The target is an HTH LysR-type domain-containing protein from Microvirga, possibly just one domain of it: MNLPDWTTLRIFLAAIECGSVTRASEKCGIAVSAAAKRIQDLETELGVQLLTRGARGVTPTAAGELLARHARTMFAFGARLGEDLRAVNGFKGSAHHDRFFSA

The starting design is a 92-residue minibinder: SEDPNETEEERIERLKREALREARKFFREFLEIFGLSEGLSPEEERIIARHEKKFLEAFEKIFEAANKAGIDIENPLVLFIIAEAALSIAMN

Folding the sequences together gives this model.
Amino acid sequence: MNLPDWTTLRIFLAAIECGSVTRASEKCGIAVSAAAKRIQDLETELGVQLLTRGARGVTPTAAGELLARHARTMFAFGARLGEDLRAVNGFKGSAHHDRFFSA
Amino acid sequence: SEDPNETEEERIERLKREALREARKFFREFLEIFGLSEGLSPEEERIIARHEKKFLEAFEKIFEAANKAGIDIENPLVLFIIAEAALSIAMN
């Protein structure tokens, strides 16, 4: 019994954003076959299809949209914790980069 | 379970220990993704340890409540939702 790892969740979200597993693999810095395998293994573990391939590339299923919403929420917690720790240490200068990078 | 002599209570306790081990790994990888796993000041380490403790405690309580409610705690999607809820509690 395993929780999805964060690398697989990042690849999954990137595949939805890009509409392509190939482009997601490039953004995440791993081989395309490894990205595809990670997403396929996630679908097998959950017992549900998360992505659909079509003429316009890759889109999420209803289950995929649900998983993506939860995963995005969890990534937002990490960003908030990082911001809070940087504020404690006075690393406010890097906030400008984060705002422009995120947009 | 794979053990035919395991009681239901023993099975649930084993599944809980396994789930908590997976939840700790999940939290540690979370820290790595956000660059919060190395080079921390003592104050930062204390804050992180507090969040990890809150997360694991919340995860355990929600896991136990889900089991008592008859929810399938062996379902990986259920565990993922429990982990999200535990993170929400730990961050508040």
């Amino acid at each position: 019994m395993n929780l999805p790892d964060w690398t697989t969740l990042r690849i999954f979200l990137a595949a939805i954003e890009c509409g392509s597993v190939t482009r997601a693999s490039e953004k995440c810095g791993i081989a395309v076959s490894a990205a595809a395998k990670r997403i396929q293994d996630l679908e097998t573990e959950l017992g549900v299809q998360l992505l659909t391939r079509g003429a316009r590339g890759v889109t999420p299923t209803a289950a995929g949209e649900l998983l993506a919403r939860h995963a995005r929420t969890m990534f937002a917690f990490g960003a908030r914790l990082g911001e809070d720790l940087r504020a404690v240490n006075g690393f406010k200068g890097s906030a400008h980069h984060d705002r422009f990078f995120s947009a | 379970s794979e053990d035919p002599n395991e009681t239901e209570e023993e099975r649930i306790e084993r599944l809980k220990r396994e789930a908590l081990r997976e939840a700790r790994k999940f939290f540690r990888e979370f820290l790595e993704i956000f660059g919060l796993s190395e080079g921390l000041s003592p104050e930062e380490e204390r804050i992180i340890a507090r969040h990890e403790k809150k997360f694991l405690e919340a995860f355990e309580k929600i896991f136990e409540a889900a089991n008592k409610a008859g929810i399938d705690i062996e379902n990986p999607l259920v565990l993922f939702i429990i982990a999200e809820a535990a993170l929400s509690i730990a961050m508040n």

The site combines the target's N-terminal stretch, from M1 to R10, with a largely hydrophobic helical face running from L66 to N89. The binder's first helix lays F26, F30 and F34 across target residues including W6, M74 and G78. The following loop and second helix cover the target's L81 and L85, while the third helix runs along its H70, M74 and F77. All structures and effects on binding here come from computational prediction, and none is measured. Each mutant is built on and compared with the best design so far, which I call the reference.

With I33D, predicted binding goes up. The isoleucine, in the binder's first helix, touches only the target's W6. Aspartate keeps that contact and also forms a salt bridge with the target's R10, so the gain plausibly comes from giving a nearby positive charge a partner. This mutant becomes the reference.

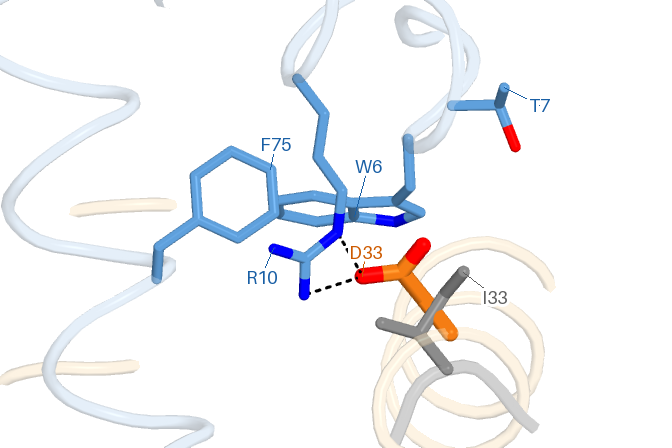
I33D, with the old side chain in gray, the new one in orange, and target residues W6, T7, R10 and F75 in blue. Here and below, any dashes link polar atoms that lie close in one sampled model; a bond that most other predictions lack is treated as absent in the text.

The A83E variant is expected to bind the target far worse. Alanine in the third helix just grazes the target's M74, whereas glutamate lies against its L3. My reading is that a larger, charged side chain is costly among these hydrophobic neighbors, with no countercharge to make up for lost water. Alanine stays.

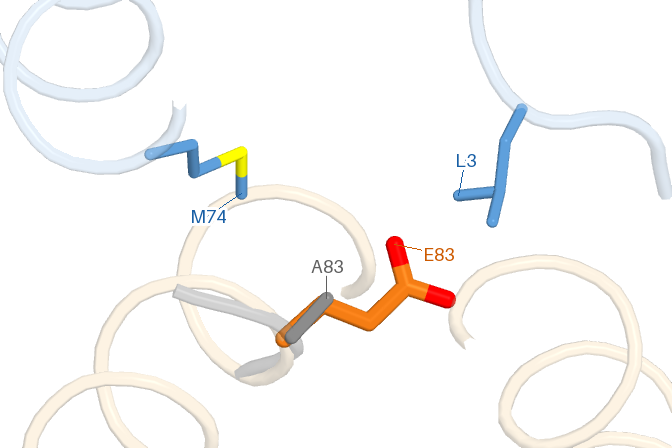
A83E beside target residues L3 and M74.

In silico, the affinity of the F34E/L79K variant declines relative to the reference. The binder's F34 covers the target's F75, G78 and A79; glutamate keeps only G78 and adds a salt bridge to R10. In the third helix, K79 trades leucine's packing against the target's M1 for a hydrogen bond to its backbone. The new polar contacts may not repay the lost hydrophobic ones, but the two effects cannot be separated. Neither mutation is kept.

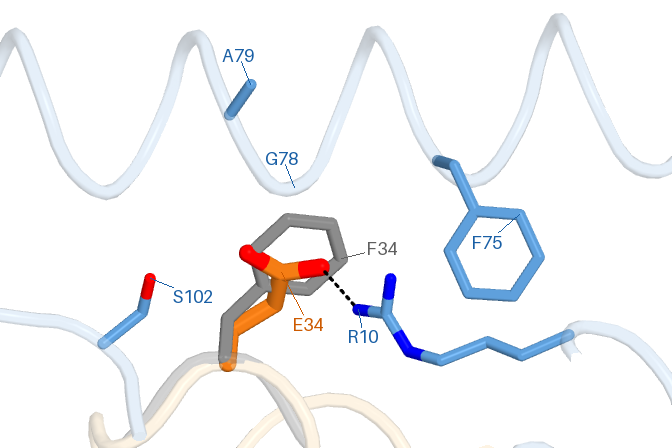
F34E with target residues R10, F75, G78 and A79.

The F26I mutant is predicted to bind much less avidly than the reference. Isoleucine at this first-helix position retains the contacts with the target's L3 and W6, including the backbone hydrogen bond to W6, but no longer reaches M74. The missing ring may matter, or a β-branched side chain may simply sit badly in this helix. F26 remains.

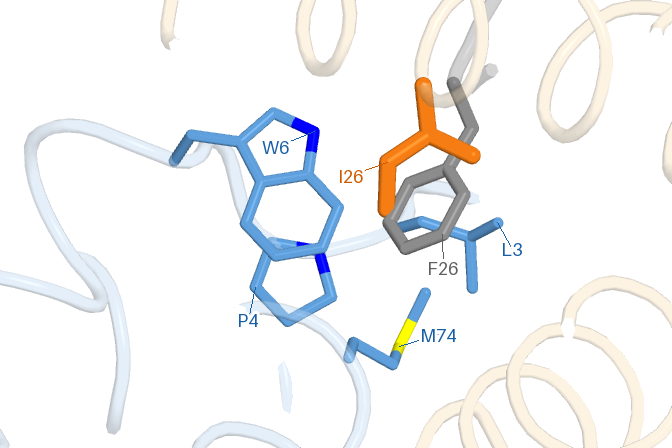
F26I among target residues L3, P4, W6 and M74.

What happens with F34K is that modelled binding drops sharply. Like glutamate, lysine keeps the target's G78 and gives up F75 and A79, but it also brings a positive charge close to R10, against which the binder's D33 stops packing. Repulsion added to lost hydrophobic contact would explain so large a penalty, and the mutation is dropped.

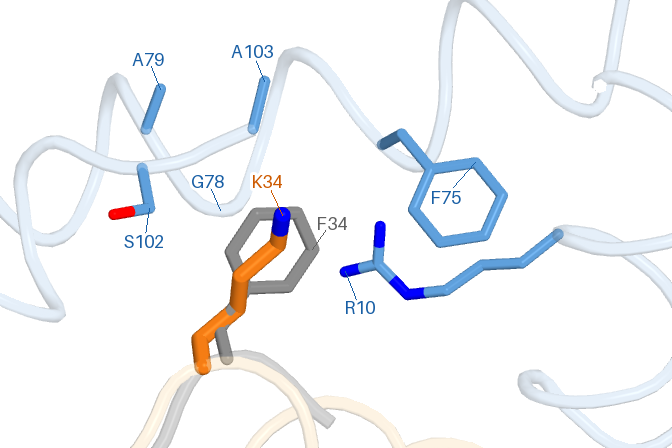
F34K near target residues R10, F75, G78 and A79.

The F26R/E29F variant probably binds far worse, going by the prediction. In the reference, F26 sits against the target's L3, W6 and M74, while E29 only brushes W6. The mutant cannot be placed reliably on the target, so there are no new contacts to interpret. Arginine in a hydrophobic patch is a reasonable suspect, though E29F could contribute. Both are discarded.

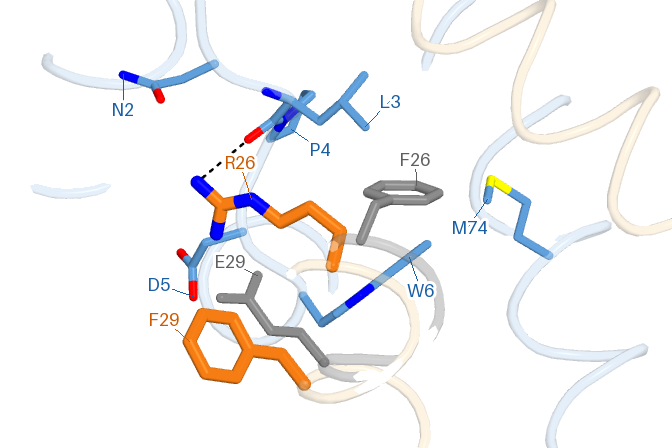
F26R and E29F with target residues including L3, D5, W6 and M74.

The computed affinity of E84L falls far below that of the reference. Glutamate in the third helix lies along the target's H70, T73 and M74, while leucine touches only H70. A turn away, the binder's F80 also loses its hold on the target's H70, A71 and M74. This suggests that leucine disturbs the neighboring packing, and that a polar residue suits the position better. The reference is unchanged.

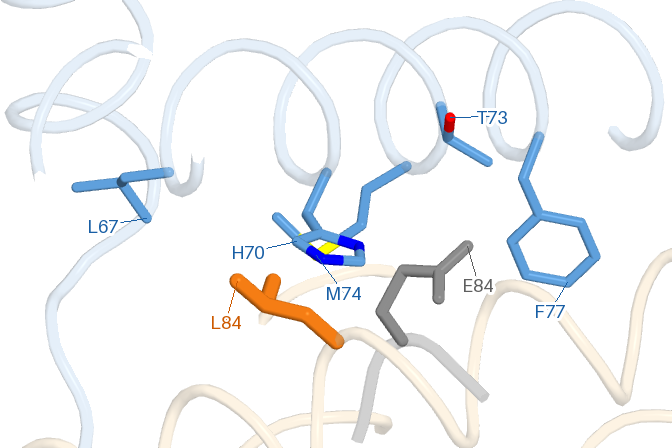
E84L facing target residues H70, T73, M74 and F77.

The A23Y/F34V mutant is expected to bind about as well as the reference. In the first helix, A23 scarcely reaches the target's L3, whereas tyrosine contacts L3, H70 and M74 and hydrogen-bonds to H70. Valine, meanwhile, gives up phenylalanine's contacts with the target's F75, G78 and A79, and the binder shifts on the site. A gain at one end may offset a loss at the other. The pair is not carried forward.

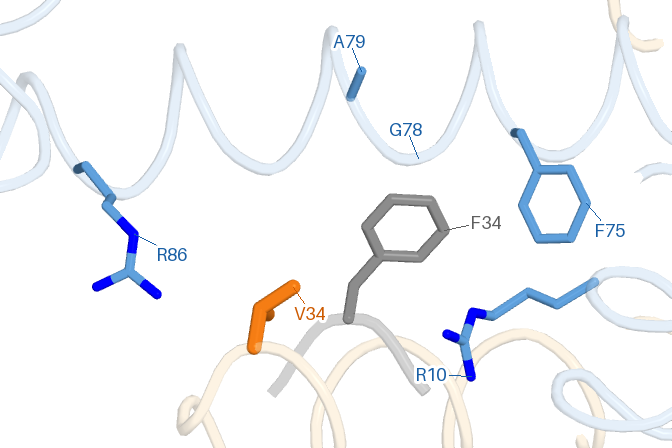
F34V with target residues R10, F75, G78, A79 and R86.

With E44D and N92K together, predicted binding goes down. In the second helix, the shorter aspartate preserves glutamate's hydrogen bond to the target's N89 but loses its packing against L85 and N89. At the binder's C-terminus, asparagine's glancing contact with the target's R80 gives way to a lysine with no stable partner. Reduced reach or an unwelcome positive charge could be responsible, and neither mutation is retained.

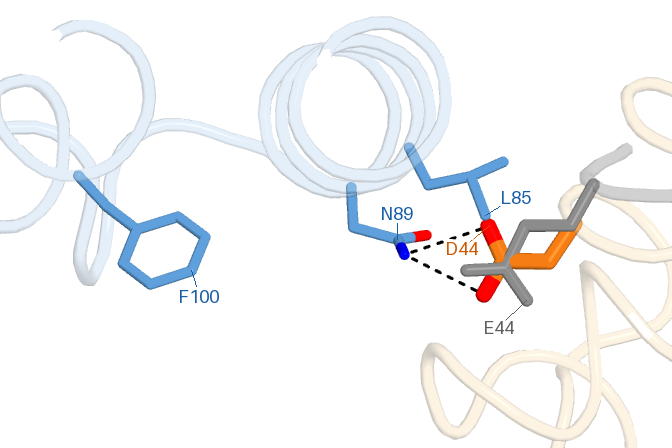
E44D beside target residues L85, N89 and F100.

The F80L variant binds about equally well in the prediction. That is a little surprising, since this third-helix phenylalanine touches the target's P4, L9, L67, H70, A71 and M74, while leucine keeps just P4 and M74 and picks up L3. A smaller hydrophobe apparently suffices, but it brings no advantage, so F80 stays.

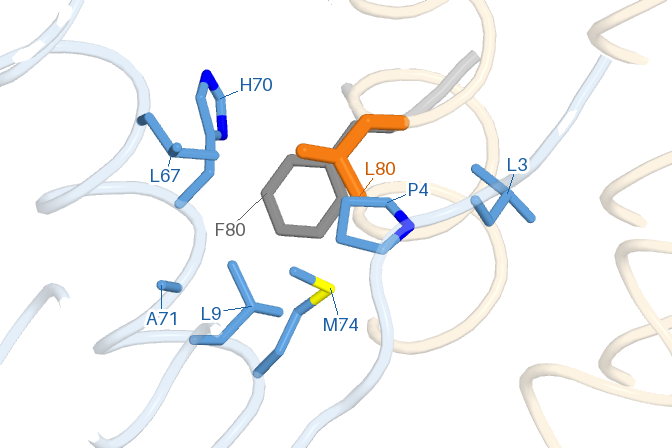
F80L among target residues L3, P4, L9, L67, H70, A71 and M74.

In silico, the affinity of F26N is on par with the reference. Asparagine keeps the contacts with the target's L3 and W6, loses M74, and adds a hydrogen bond to the backbone of P4. Isoleucine also loses M74, so that loss alone does not decide the outcome; the new hydrogen bond may supply compensation that isoleucine cannot. The reference keeps F26.

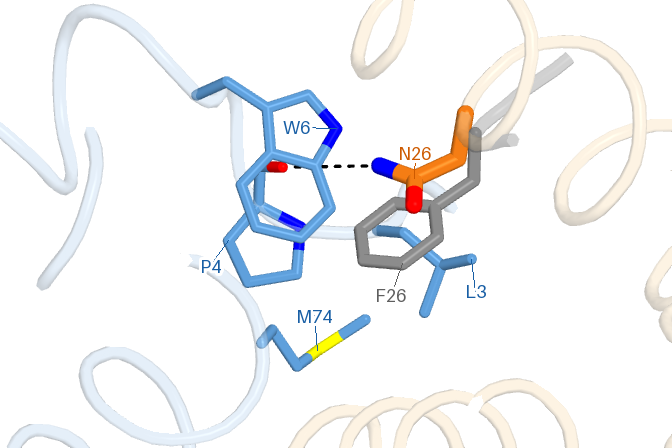
F26N with target residues L3, P4, W6 and M74.

The E44Q mutant is predicted to bind more avidly than the reference. Glutamine still rests against the target's L85, but hydrogen-bonds to that residue's backbone in place of N89. It has glutamate's reach and, unlike a carboxylate, can donate a hydrogen bond to a backbone carbonyl, which may be why it suits this spot. E44Q joins I33D in the reference.

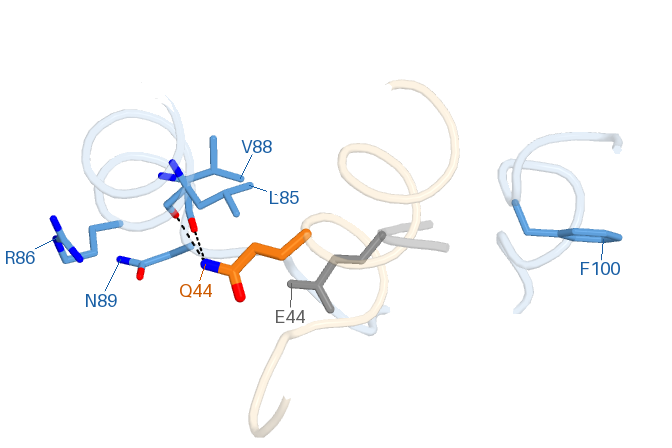
E44Q near target residues L85, R86, V88 and N89.

When L36I is combined with F80Y, modelled binding falls steeply. Isoleucine in the binder's loop touches the target's L81, G82 and L85 just as leucine does. Tyrosine keeps all of phenylalanine's partners and adds a hydrogen bond to the backbone of the target's A71. Although the binder's D33 loses its packing against R10 of the target, the contacts do not really explain a loss this large. Both mutations are set aside.

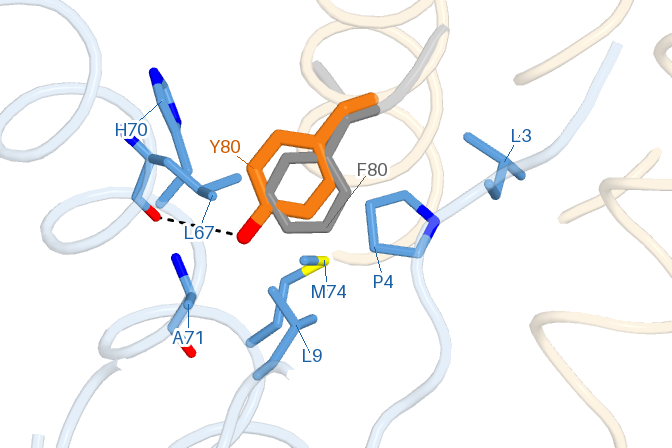
F80Y surrounded by target residues including P4, L9, L67, H70, A71 and M74.

The F34Y variant is expected to bind the target worse. Tyrosine holds on to the target's F75 and G78 but exchanges A79 for F100 and F101, and the binder's D33 again stops packing against the target's R10. Perhaps accommodating the hydroxyl unsettles this corner of the site. Phenylalanine is retained.

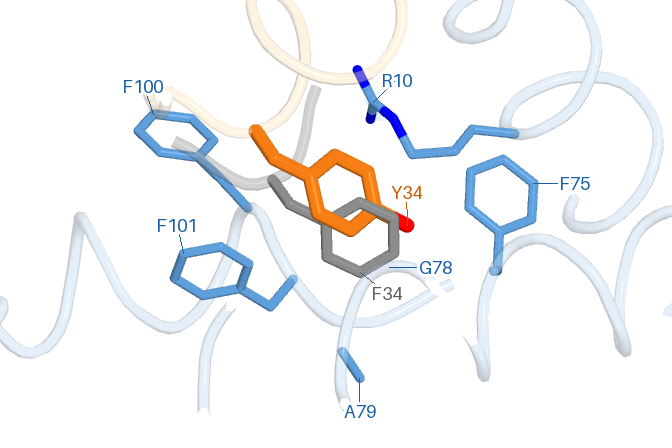
F34Y with target residues R10, F75, G78, A79, F100 and F101.

The computed affinity of L87Y declines relative to the reference. Leucine and tyrosine at this third-helix position both contact the target's M74 and F77, so the contacts offer no clear cause. I suspect that the bulkier, more polar side chain fits this hydrophobic surface less well. L87 stays.

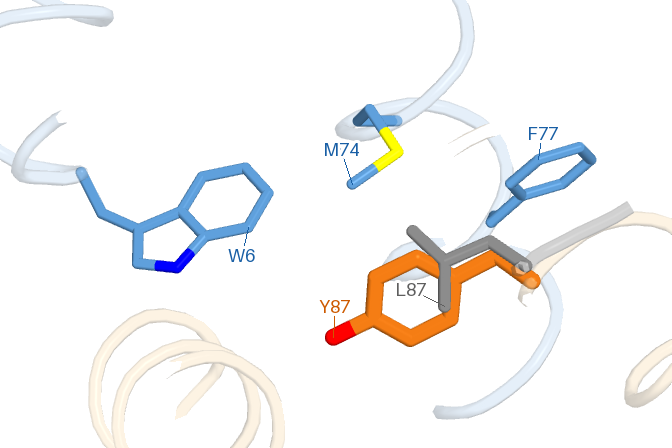
L87Y beside target residues W6, M74 and F77.

The A85K mutant should, by the prediction, bind more avidly than the reference. Neither alanine nor lysine at this third-helix position makes a persistent contact with the target. The effect could be indirect, through overall charge or the binder's own helix, but the contacts leave it unexplained. A85K is added to the reference.

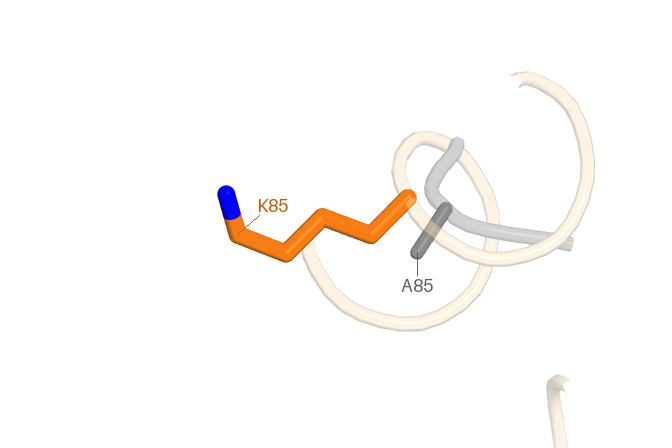
A85K, with no target residue close enough to be drawn.

With F30M and E84S together, predicted binding goes up. In the first helix, methionine keeps phenylalanine's contacts with the target's W6 and G78 and lets go of F77. Serine, like glutamate in the current reference, hydrogen-bonds to the target's H70 and touches M74, though it loses T73. The binder's H51 also gains a contact with the target's L81. Slimmer side chains may let the helices settle better, but neither mutation can be credited alone. Both enter the reference.

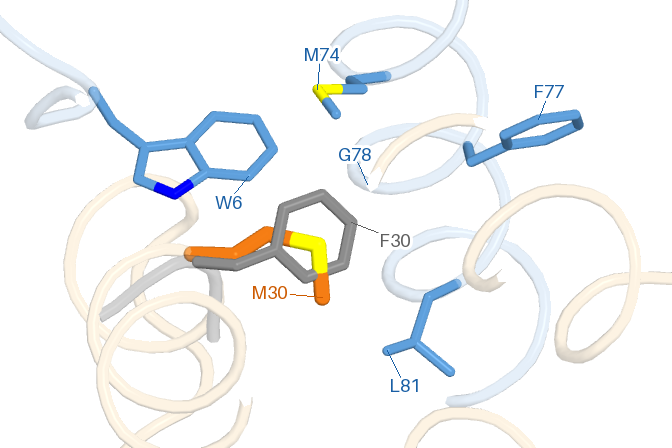
F30M among target residues W6, M74, F77, G78 and L81.

The E22P variant is predicted to bind about equally well. Glutamate in the first helix touches the target's N2, and proline touches M1 instead, while the binder's I47 loses contact with the target's V88. Proline often disrupts a helix, yet seems tolerated at this edge of the site. It is not adopted.

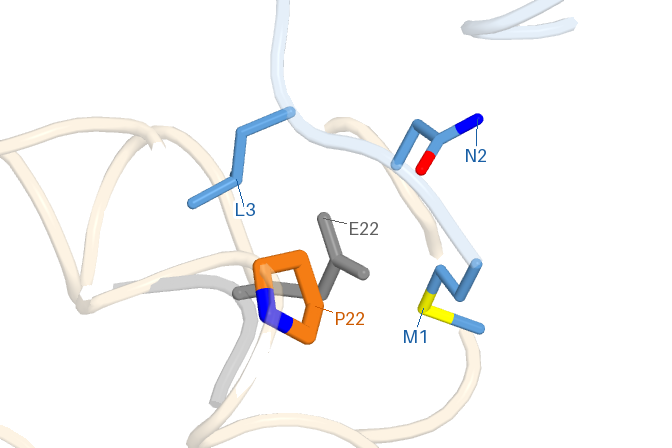
E22P next to target residues M1, N2 and L3.

The best design overall carries F30M, I33D, E44Q, E84S and A85K. Its interface is modelled with confidence, and it is predicted to bind far better than the starting design.

Its sequence is: SEDPNETEEERIERLKREALREARKFFREMLEDFGLSEGLSPEQERIIARHEKKFLEAFEKIFEAANKAGIDIENPLVLFIIASKALSIAMN

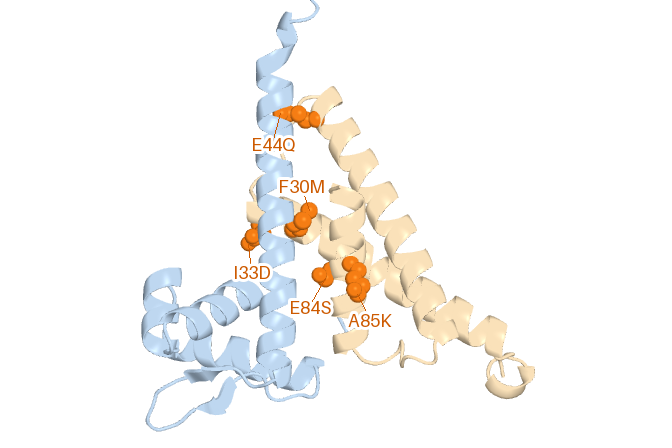
The final complex, with the target in pale blue, the binder in pale orange, and side chains that differ from the start as orange spheres.

For this target, the predictions favor a hydrophobic center with well-placed polar partners around it. The binder's F26, M30, F34, F80 and L87 cover the target surface around W6, M74 and G78, while its L36, I47 and I48 gather on the target's L85. Phenylalanine is the preferred residue at binder position 34, and leucine does better than tyrosine at 87. There is some latitude elsewhere, since 80 accepts leucine and 26 accepts a hydrogen-bonding asparagine.

Among the binder's polar positions, the predictions favor an acid at 33 to pair with the target's R10, a long neutral hydrogen-bond donor at 44 for the backbone of the target's L85, and a hydrogen-bonding residue at 84 facing the target's H70, with serine tested only alongside M30. Lysine at binder position 85 helps without any steady contact. They argue against a positive charge at 34, glutamate in place of the small A83, isoleucine at 26 and leucine at 84, as well as the pairs F26R/E29F, L36I/F80Y, F34E/L79K and E44D/N92K.